# Fitting a nanobody to a charged helical surface

A protein surface that mixes charged and nonpolar side chains poses a double problem. A binder must cover the nonpolar patches while finding partners for the charges it takes out of water. The target here, a helix-turn-helix protein from Betaproteobacteria (possibly a single domain of it), presented such a surface, with arginine, lysine and glutamate beside leucine, valine and methionine.

Target sequence: MRPSTNQPLMEALALELKVRRRELGLTQEDLAGRCNLDRPYISLIEVARKQPTLSVLYRLSEALELPLSCFMGRVQARYQNEHAMSQLTSTNSATDSVGGPAVEQS

Starting nanobody: QVQLQESGGGLVQAGGSLRLSCTTSGFTSDDYLLSWFRQAPGEEREFVGRIYWLGDFTRYADSVKGRFTISRDNAKNTFYLQMNSLKTEDTAVYYCAARSFSPRSPYWGQGTQVTVSS

Modelled complex:
């Protein structure tokens, strides 16, 4: 099966969009107005149901007062953090022998 | 100081249901990835599922899909693991964990025992 979307990446975009919008005190309607997009379209991105085009991403970054590279860098970092969390196993708890979670020590 | 406290563990018969809670405190931001893990005796700690605090973006291990559901109540600073159709192989200590956006080690709860009897 050929991959069509990367859902974890769309979720990272959704979260970063919401976080940055809140940092600026913008409602979804405010952001939609800045981008000349419908509020329902912003909502679909923020629930990870719509993958925006490159052109839409650029317009969003301008409306969010960030360079595209900075906005996408934040999205990438969030995506990588989720991946790292899902890889946690007992190998990250090298001294886990008794009681609660191990504390890493040098 | 960030703290996580699990509750709701116990003994349940196979086919039954149980809901675990993880109450969070001390977070300065609501931008967290919240996860459930479990560890059976003699086994490695295993990922069960996760949810983002700021969204209903869930993911589950294949072994629990369709039976377990993660949800949250932001007003109570609590997230939940609803476990249905429990099997004896679900017996484990269940841990909640949280990780902020920054690249630090996750915060862990103390664990709650779930025992599924046949």
């Amino acid at each position: 099966m050929r991959p069509s979307t990367n859902q974890p990446l769309m979720e990272a975009l959704a979260l970063e969009l919401k976080v940055r919008r809140r940092e600026l005190g913008l409602t979804q309607e405010d952001l939609a107005g800045r981008c000349n997009l419908d509020r329902p379209y912003i909502s679909l991105i923020e629930v990870a149901r719509k993958q925006p085009t490159l052109s839409v991403l650029y317009r969003l970054s301008e409306a969010l007062e960030l360079p595209l590279s900075c906005f996408m860098g934040r999205v990438q970092a969030r995506y990588q953090n989720e991946h790292a969390m899902s890889q946690l196993t007992s190998t990250n708890s090298a001294t886990d022998s008794v009681g609660g979670p191990a504390v890493e020590q040098s | 100081q960030v703290q996580l406290q699990e509750s709701g563990g116990g003994l349940v018969q196979a086919g039954g249901s149980l809901r675990l809670s993880c109450t969070t405190s001390g977070f300065t931001s609501d931008d967290y990835l919240l996860s459930w893990f479990r560890q059976a005796p003699g086994e490695e700690r295993e990922f069960v599922g996760r949810i983002y605090w700021l969204g209903d973006f869930t993911r589950y291990a294949d072994s629990v899909k369709g039976r377990f559901t993660i949800s949250r109540d932001n007003a109570k600073n609590t997230f939940y693991l609803q476990m249905n159709s429990l099997k004896t192989e679900d017996t484990a200590v269940y841990y909640c964990a949280a990780r902020s956006f920054s690249p630090r080690s996750p915060y862990w709860g103390q664990g709650t025992q779930v025992t599924v009897s046949s």

All structures and binding outcomes below were computed predictions, and none was tested by experiment. A script chose the substitutions, and each variant was compared with its parent, the best design up to that point. Residues are numbered sequentially along each chain rather than by an antibody scheme, and belong to the binder unless marked as the target's. CDR1, CDR2 and CDR3 are the nanobody's variable loops.

## 1. p.Arg99Leu

The substitution p.Arg99Leu seemed to help predicted binding. In CDR3, Arg99 had hydrogen-bonded to target Asn81 and lain against target Asn81 and Met85. Leucine gave up the bond but kept the packing, suggesting that a compact nonpolar group suited the neighbouring methionine. The binder also shifted: Phe101 exchanged target Ala77 for Asn81, Phe37 left target Leu88, and Pro106 left target Met85. This variant became the parent.

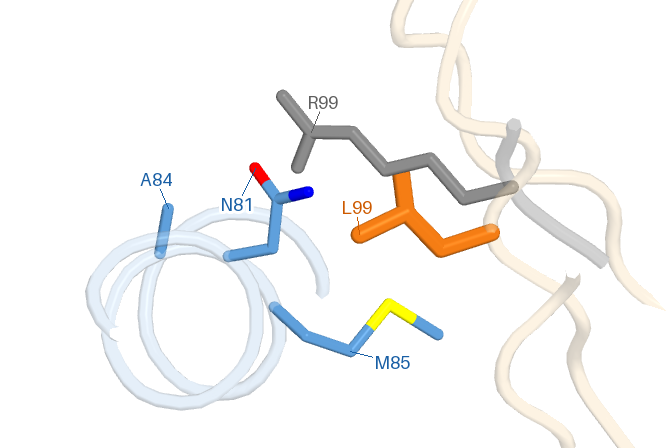
The p.Arg99Leu site near target Asn81, Ala84 and Met85, with the old side chain in gray, the new one in orange and target residues in blue. The close-ups each come from a single predicted structure, whose polar contacts are dashed; the text counts only contacts that most of the models share.

## 2. p.Gly55Ser

Carrying p.Gly55Ser, the binder was predicted to attach about as firmly as the parent. Gly55 in CDR2 had only grazed target Leu15, and serine merely brushed target Leu15 and Lys18. Phe37 regained target Leu88 as the pose moved, without evident benefit. The parent was retained.

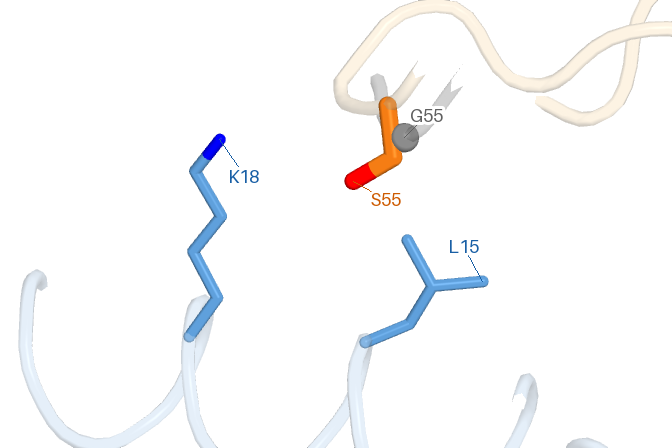
The p.Gly55Ser site beside target Leu15 and Lys18.

## 3. p.Asp31Arg

When the binder underwent p.Asp31Arg, its complex was expected to form far less readily. Asp31 in CDR1 had made a salt bridge, a pairing of opposite charges, with target Arg78. The variant could not be placed reliably, but the reversal probably turned attraction into repulsion. Aspartate stayed.

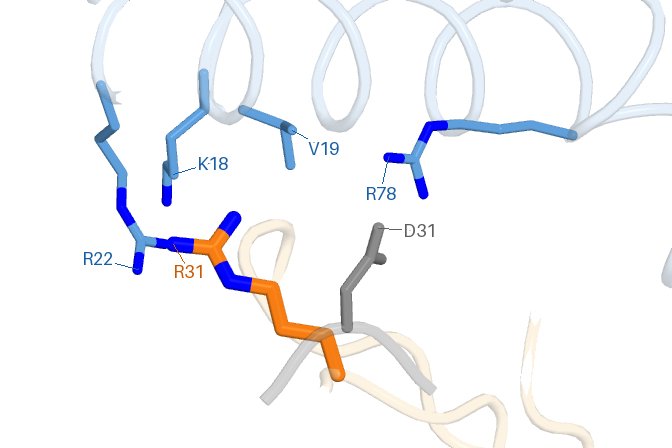
The p.Asp31Arg variant laid onto the parent's pose, with target Lys18, Val19, Arg22 and Arg78.

## 4. p.Arg59Tyr

For p.Arg59Tyr, predicted binding was much lower. Arg59 in CDR2 had formed a salt bridge with target Glu82, and no dependable arrangement emerged for the variant. Tyrosine can donate a hydrogen bond but carries no positive charge, which this acidic patch appeared to need. The substitution was dropped.

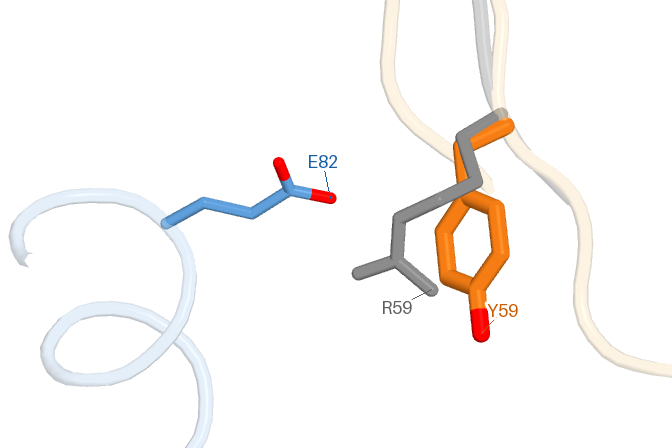
The p.Arg59Tyr variant superimposed on the parent's pose, beside target Glu82.

## 5. p.Asp30Asn

With p.Asp30Asn in place, the modelled target was engaged less well than by the parent. Asp30 in CDR1 had paired with target Arg22, whereas asparagine held no lasting contact in the shifted complex. Because the two side chains are nearly identical in shape, the missing charge was the likely cause. Asp30 was kept.

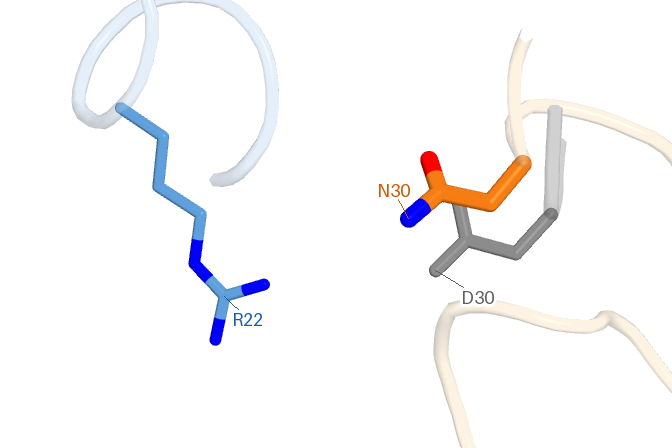
The p.Asp30Asn site and target Arg22.

## 6. p.Leu33Met/p.Ser105Arg

Under p.Leu33Met/p.Ser105Arg, computed affinity moved upward. Leu33 in CDR1 had rested against target Glu82, while the longer, more flexible methionine lay against target Met85. In CDR3, Ser105 had lacked a stable contact, and arginine just reached Pro101 and Ala102 in a target loop. The pose shifted, and Leu99 lost target Asn81.

Packing between the methionines was a plausible source of the gain, but neither substitution was tested alone. Both passed into the new parent.

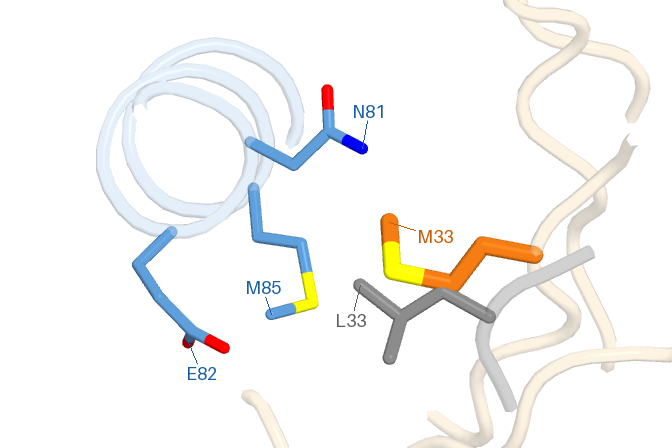
The p.Leu33Met site with target Asn81, Glu82 and Met85.

## 7. p.Phe57Leu

The substitution p.Phe57Leu seemed to hurt predicted binding severely. Phe57 in CDR2 had covered a patch formed by target Glu11, Ala14, Leu15, Val47 and Ala48. With leucine, the binder's position became uncertain. Hydrophobicity alone was apparently insufficient, perhaps because a smaller, branched side chain could not span the same surface as a flat ring. The parent stood.

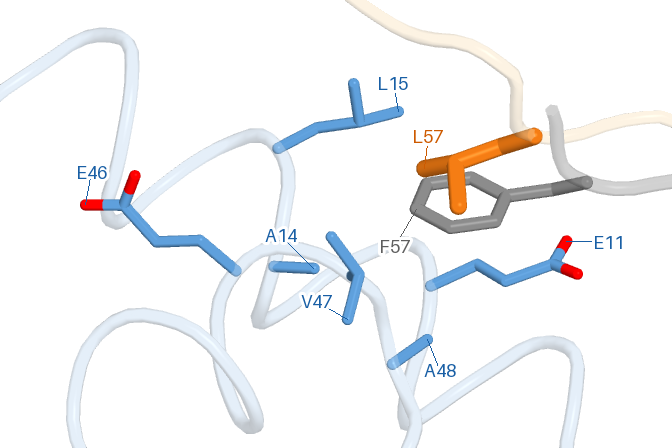
The p.Phe57Leu site among target Glu11, Ala14, Leu15, Val47 and Ala48.

## 8. p.Tyr107Lys

Carrying p.Tyr107Lys, the binder was expected to attach with roughly equal firmness. Neither tyrosine nor lysine at this CDR3 position touched the target consistently, which probably explained why so large a chemical change mattered so little, even though the pose moved. It was not carried forward.

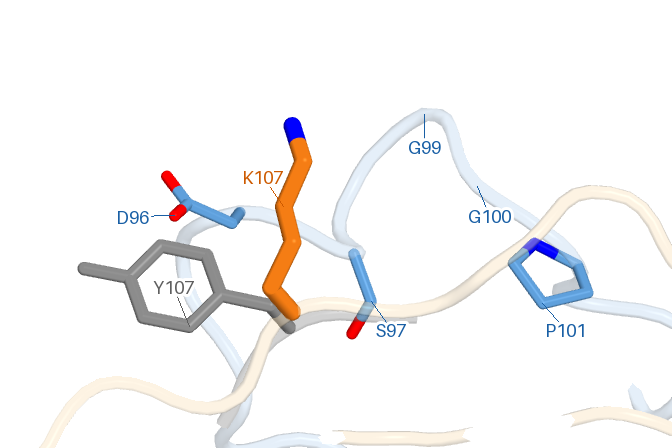
The p.Tyr107Lys site with target Asp96, Ser97, Gly99, Gly100 and Pro101.

## 9. p.Tyr52Leu/p.Arg105Met

After p.Tyr52Leu/p.Arg105Met, the complex was predicted to form less readily. Leucine at position 52 in CDR2 still met target Leu15, as tyrosine had, and a shift brought Leu54 against that residue too. Met105 lost arginine's glancing contact with target Pro101 and Ala102. These modest differences did not clearly explain the decline or assign it to either substitution, and neither was kept.

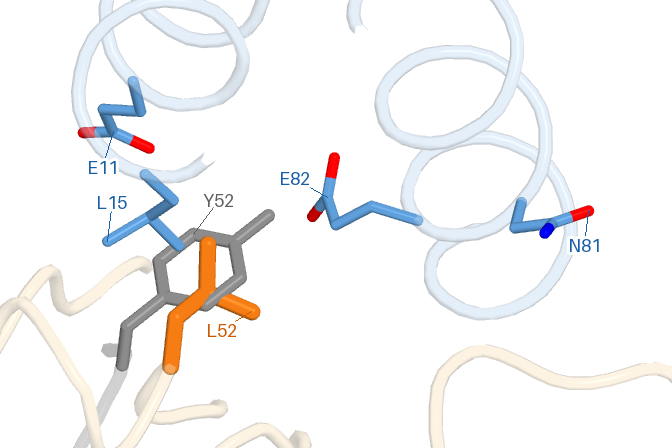
The p.Tyr52Leu site with target Glu11, Leu15, Asn81 and Glu82.

## 10. p.Leu54Asp/p.Phe57Leu

For p.Leu54Asp/p.Phe57Leu, computed binding was far lower. In the parent, the backbone of Leu54 in CDR2 had hydrogen-bonded to target Lys18, while Phe57 covered the patch around target Leu15. The variant yielded no trustworthy structure and was discarded. Since p.Phe57Leu alone had caused a large loss, the effect of the aspartate remained unknown.

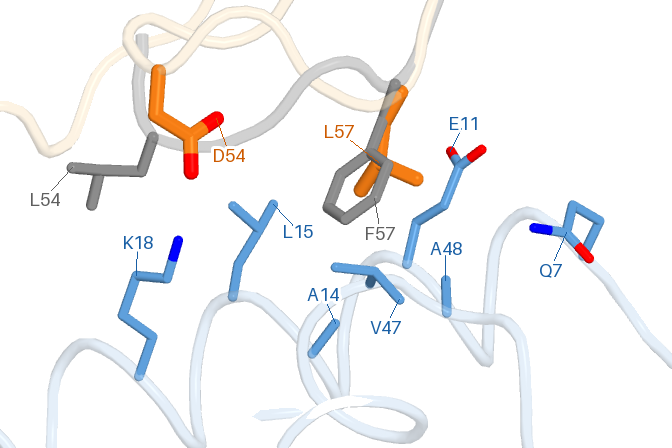
The p.Leu54Asp/p.Phe57Leu variant laid onto the parent's pose, near target Glu11, Leu15, Lys18 and Val47.

## 11. p.Leu54Tyr

With p.Leu54Tyr in place, predicted engagement of the target was worse than the parent's. The backbone hydrogen bond to target Lys18 disappeared. Tyrosine instead lay against target Leu15 and Lys18 and bonded to the backbone of target Glu46, while Leu99 recovered target Asn81. The new contacts may have been outweighed by the lost bond or by the accompanying shift in pose. Leucine was retained.

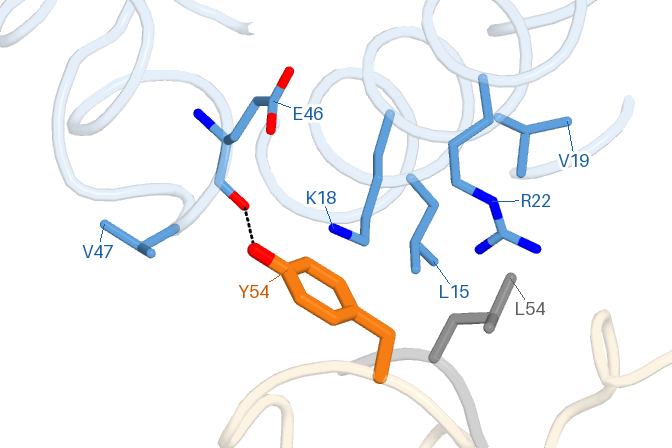
The p.Leu54Tyr site near target Leu15, Lys18, Arg22 and Glu46.

## 12. p.Leu54Ile/p.Phe57Leu

Under p.Leu54Ile/p.Phe57Leu, modelled affinity moved sharply downward. The complex was too uncertain to show whether the backbone bond from position 54 to target Lys18, or the packing at position 57, survived. Removal of the Phe57 ring could account for the result by itself, so isoleucine could not be judged beyond its failure to compensate. The parent was unchanged.

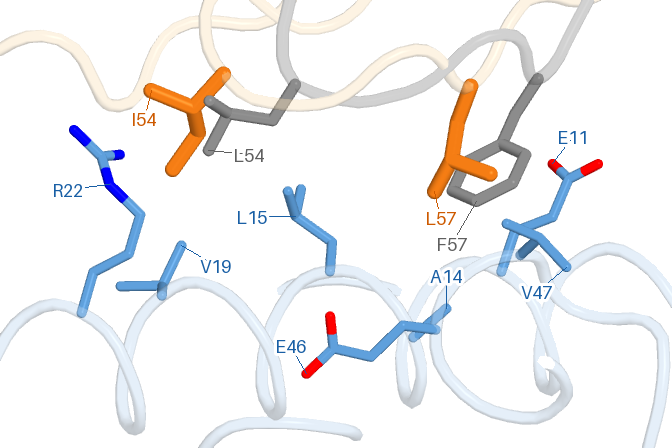
The p.Leu54Ile/p.Phe57Leu sites with target Ala14, Leu15, Val19, Arg22 and Val47.

## 13. p.Arg50Glu

The substitution p.Arg50Glu appeared to do great harm to predicted binding. Arg50 in CDR2 had formed salt bridges with target Glu11 and Glu82, which lie far apart in sequence. Glutamate would presumably have been repelled by both, and the variant found no convincing fit. Arginine remained.

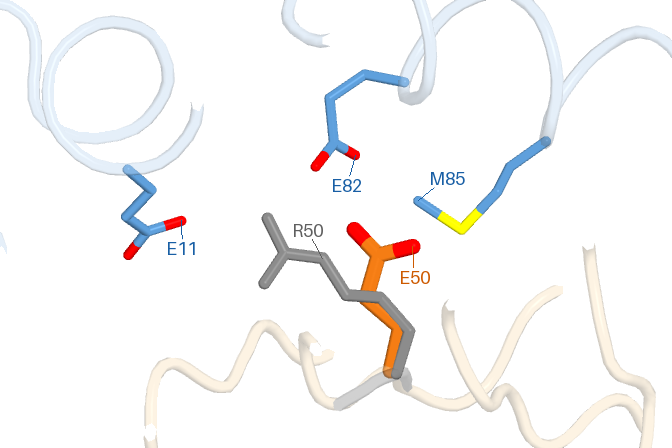
The p.Arg50Glu variant overlaid on the parent's pose, with target Glu11, Glu82 and Met85.

## 14. p.Phe57Leu/p.Arg105Thr

Carrying p.Phe57Leu/p.Arg105Thr, the binder was predicted to attach much less firmly. Phe57 had packed broadly around target Leu15 and Val47, whereas Arg105 had only skimmed the target loop. No reliable contacts could be assigned to their replacements. The result matched that of p.Phe57Leu alone and revealed little about threonine. The pair was set aside.

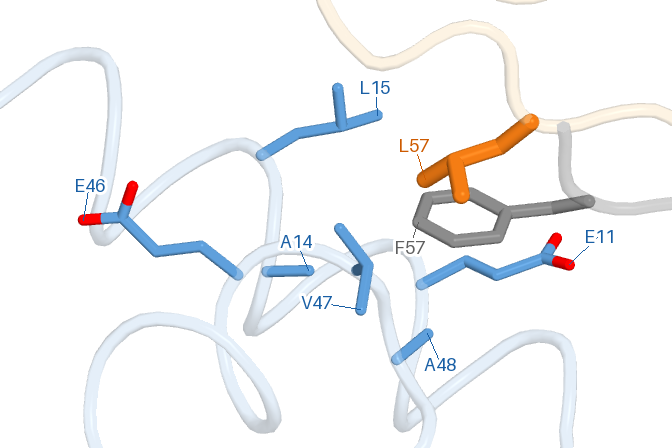
The p.Phe57Leu site in this variant, with target Glu11, Ala14, Leu15 and Val47.

## 15. p.Asp30Gly/p.Arg59Tyr

Once the binder underwent p.Asp30Gly/p.Arg59Tyr, its complex was expected to form much less readily. In this parent, Asp30 had paired with target Arg22, and Arg59 had bridged target Glu11 and Glu82 while touching target Pro8. The variant lacked both charges and had no well-defined placement. Neutral replacements at each position had already proved unfavorable, so both may have contributed, although p.Arg59Tyr could have sufficed. Neither was adopted.

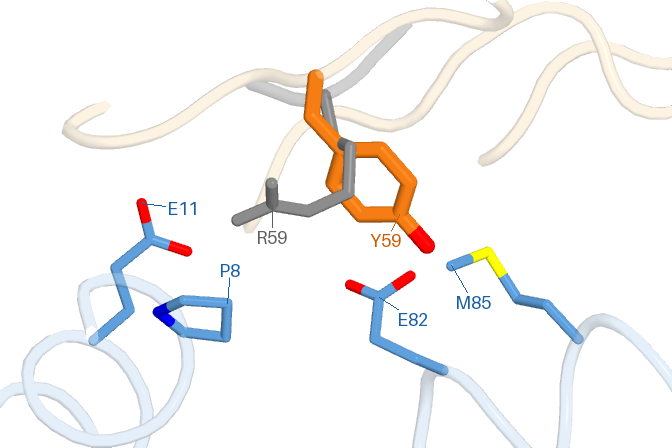
The p.Arg59Tyr site laid onto the parent's pose, with target Pro8, Glu11, Glu82 and Met85.

## 16. p.Leu54Tyr/p.Arg104Phe

For p.Leu54Tyr/p.Arg104Phe, modelled binding was lower. Tyr54 again traded the backbone bond to target Lys18 for the contacts seen in variant 11. In CDR3, Arg104 had hydrogen-bonded to target Asn81, whereas phenylalanine lay across target Ala77, Arg78 and Asn81.

As the binder moved, Met33 gained target Glu82 and Leu99 gained target Asn81, but Phe101 lost target Asn81 and Arg59 lost its salt bridge to target Glu82. Tyr54 had been unfavorable alone, so Phe104 was shown only not to rescue it. The parent was kept.

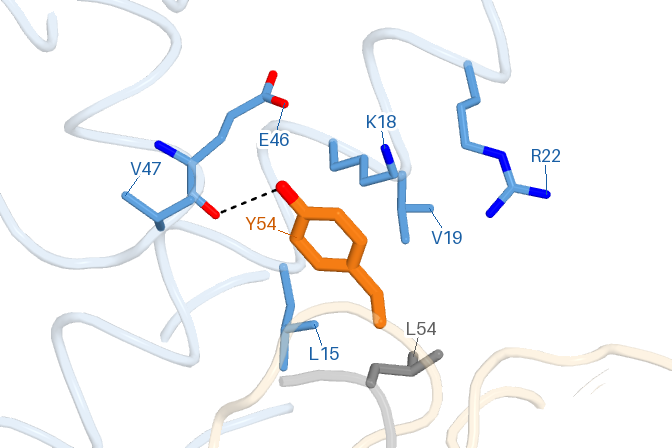
The p.Leu54Tyr site in this variant, with target Leu15, Lys18, Arg22 and Glu46.

## 17. p.Asp31Ala/p.Tyr107Phe

With p.Asp31Ala/p.Tyr107Phe in place, the target was predicted to be engaged far less well. Asp31 had touched target Val19 and paired with target Arg78, while Tyr107 had no persistent partner. The variant could not be positioned with confidence and was rejected. Because position 107 had tolerated lysine and position 31 had not tolerated arginine, loss of the aspartate was the likelier cause, though it was not isolated here.

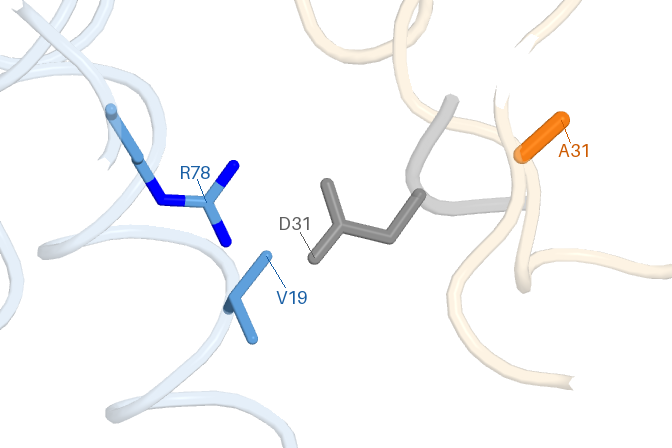
The p.Asp31Ala site superimposed on the parent's pose, with target Val19 and Arg78.

## 18. p.Pro106Val

Under p.Pro106Val, predicted affinity moved strongly upward. Pro106 in CDR3 had leaned on target Leu88, whereas valine settled against target Met85. In the shifted pose, Met33 and Arg50 gained packing against target Glu82, and framework Phe47 reached target Ser86. Proline's ring restricts the backbone, so its replacement may have let the loop adjust and the neighbouring surface seat more closely. The substitution was kept.

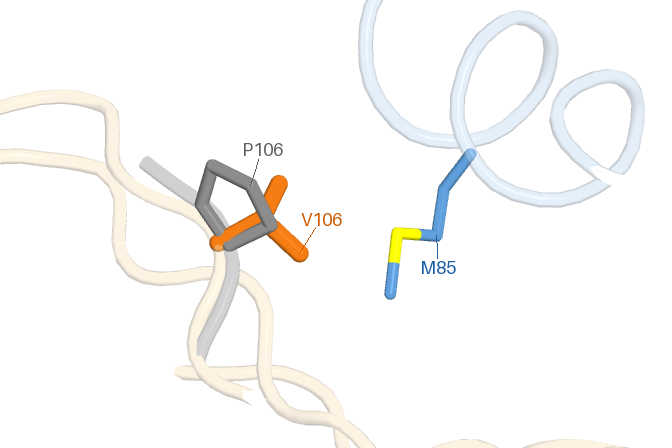
The p.Pro106Val site beside target Met85, with the previous binder laid onto the new pose.

## The resulting design and what the predictions favored

Variant 18 was the best design overall. It carried p.Leu33Met/p.Arg99Leu/p.Ser105Arg/p.Pro106Val, had a confidently modelled interface, and was predicted to bind far better than the starting nanobody.

Final sequence: QVQLQESGGGLVQAGGSLRLSCTTSGFTSDDYMLSWFRQAPGEEREFVGRIYWLGDFTRYADSVKGRFTISRDNAKNTFYLQMNSLKTEDTAVYYCAALSFSPRRVYWGQGTQVTVSS

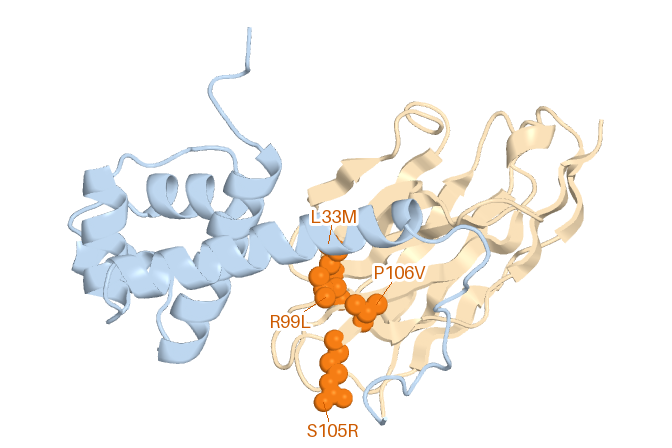
The whole final complex, with the target in pale blue, the binder in pale orange and side chains that differ from the start as orange spheres.

The predictions favored complementary charges in CDR1 and CDR2: acidic Asp30 and Asp31 opposite target Arg22 and Arg78, and basic Arg50 and Arg59 at the patch formed by target Glu11 and Glu82. They also favored the aromatic ring of Phe57 over target Ala14, Leu15 and Val47. Nearby, Tyr52 lay against target Leu15, and Leu54, with its backbone bond to target Lys18, was preferred to tyrosine.

Around target Met85, the favored side chains were uncharged and nonpolar. Every improvement placed one there, as Leu99, Met33 or Val106, although the contribution of Met33 was never separated from that of Arg105. The substitutions tried alone at peripheral positions 55 and 107 made little difference.

On these predictions, the changes to avoid were neutralizing or reversing the paired charges, shrinking Phe57 to leucine, and enlarging Leu54 to tyrosine, even though that ring brought new contacts.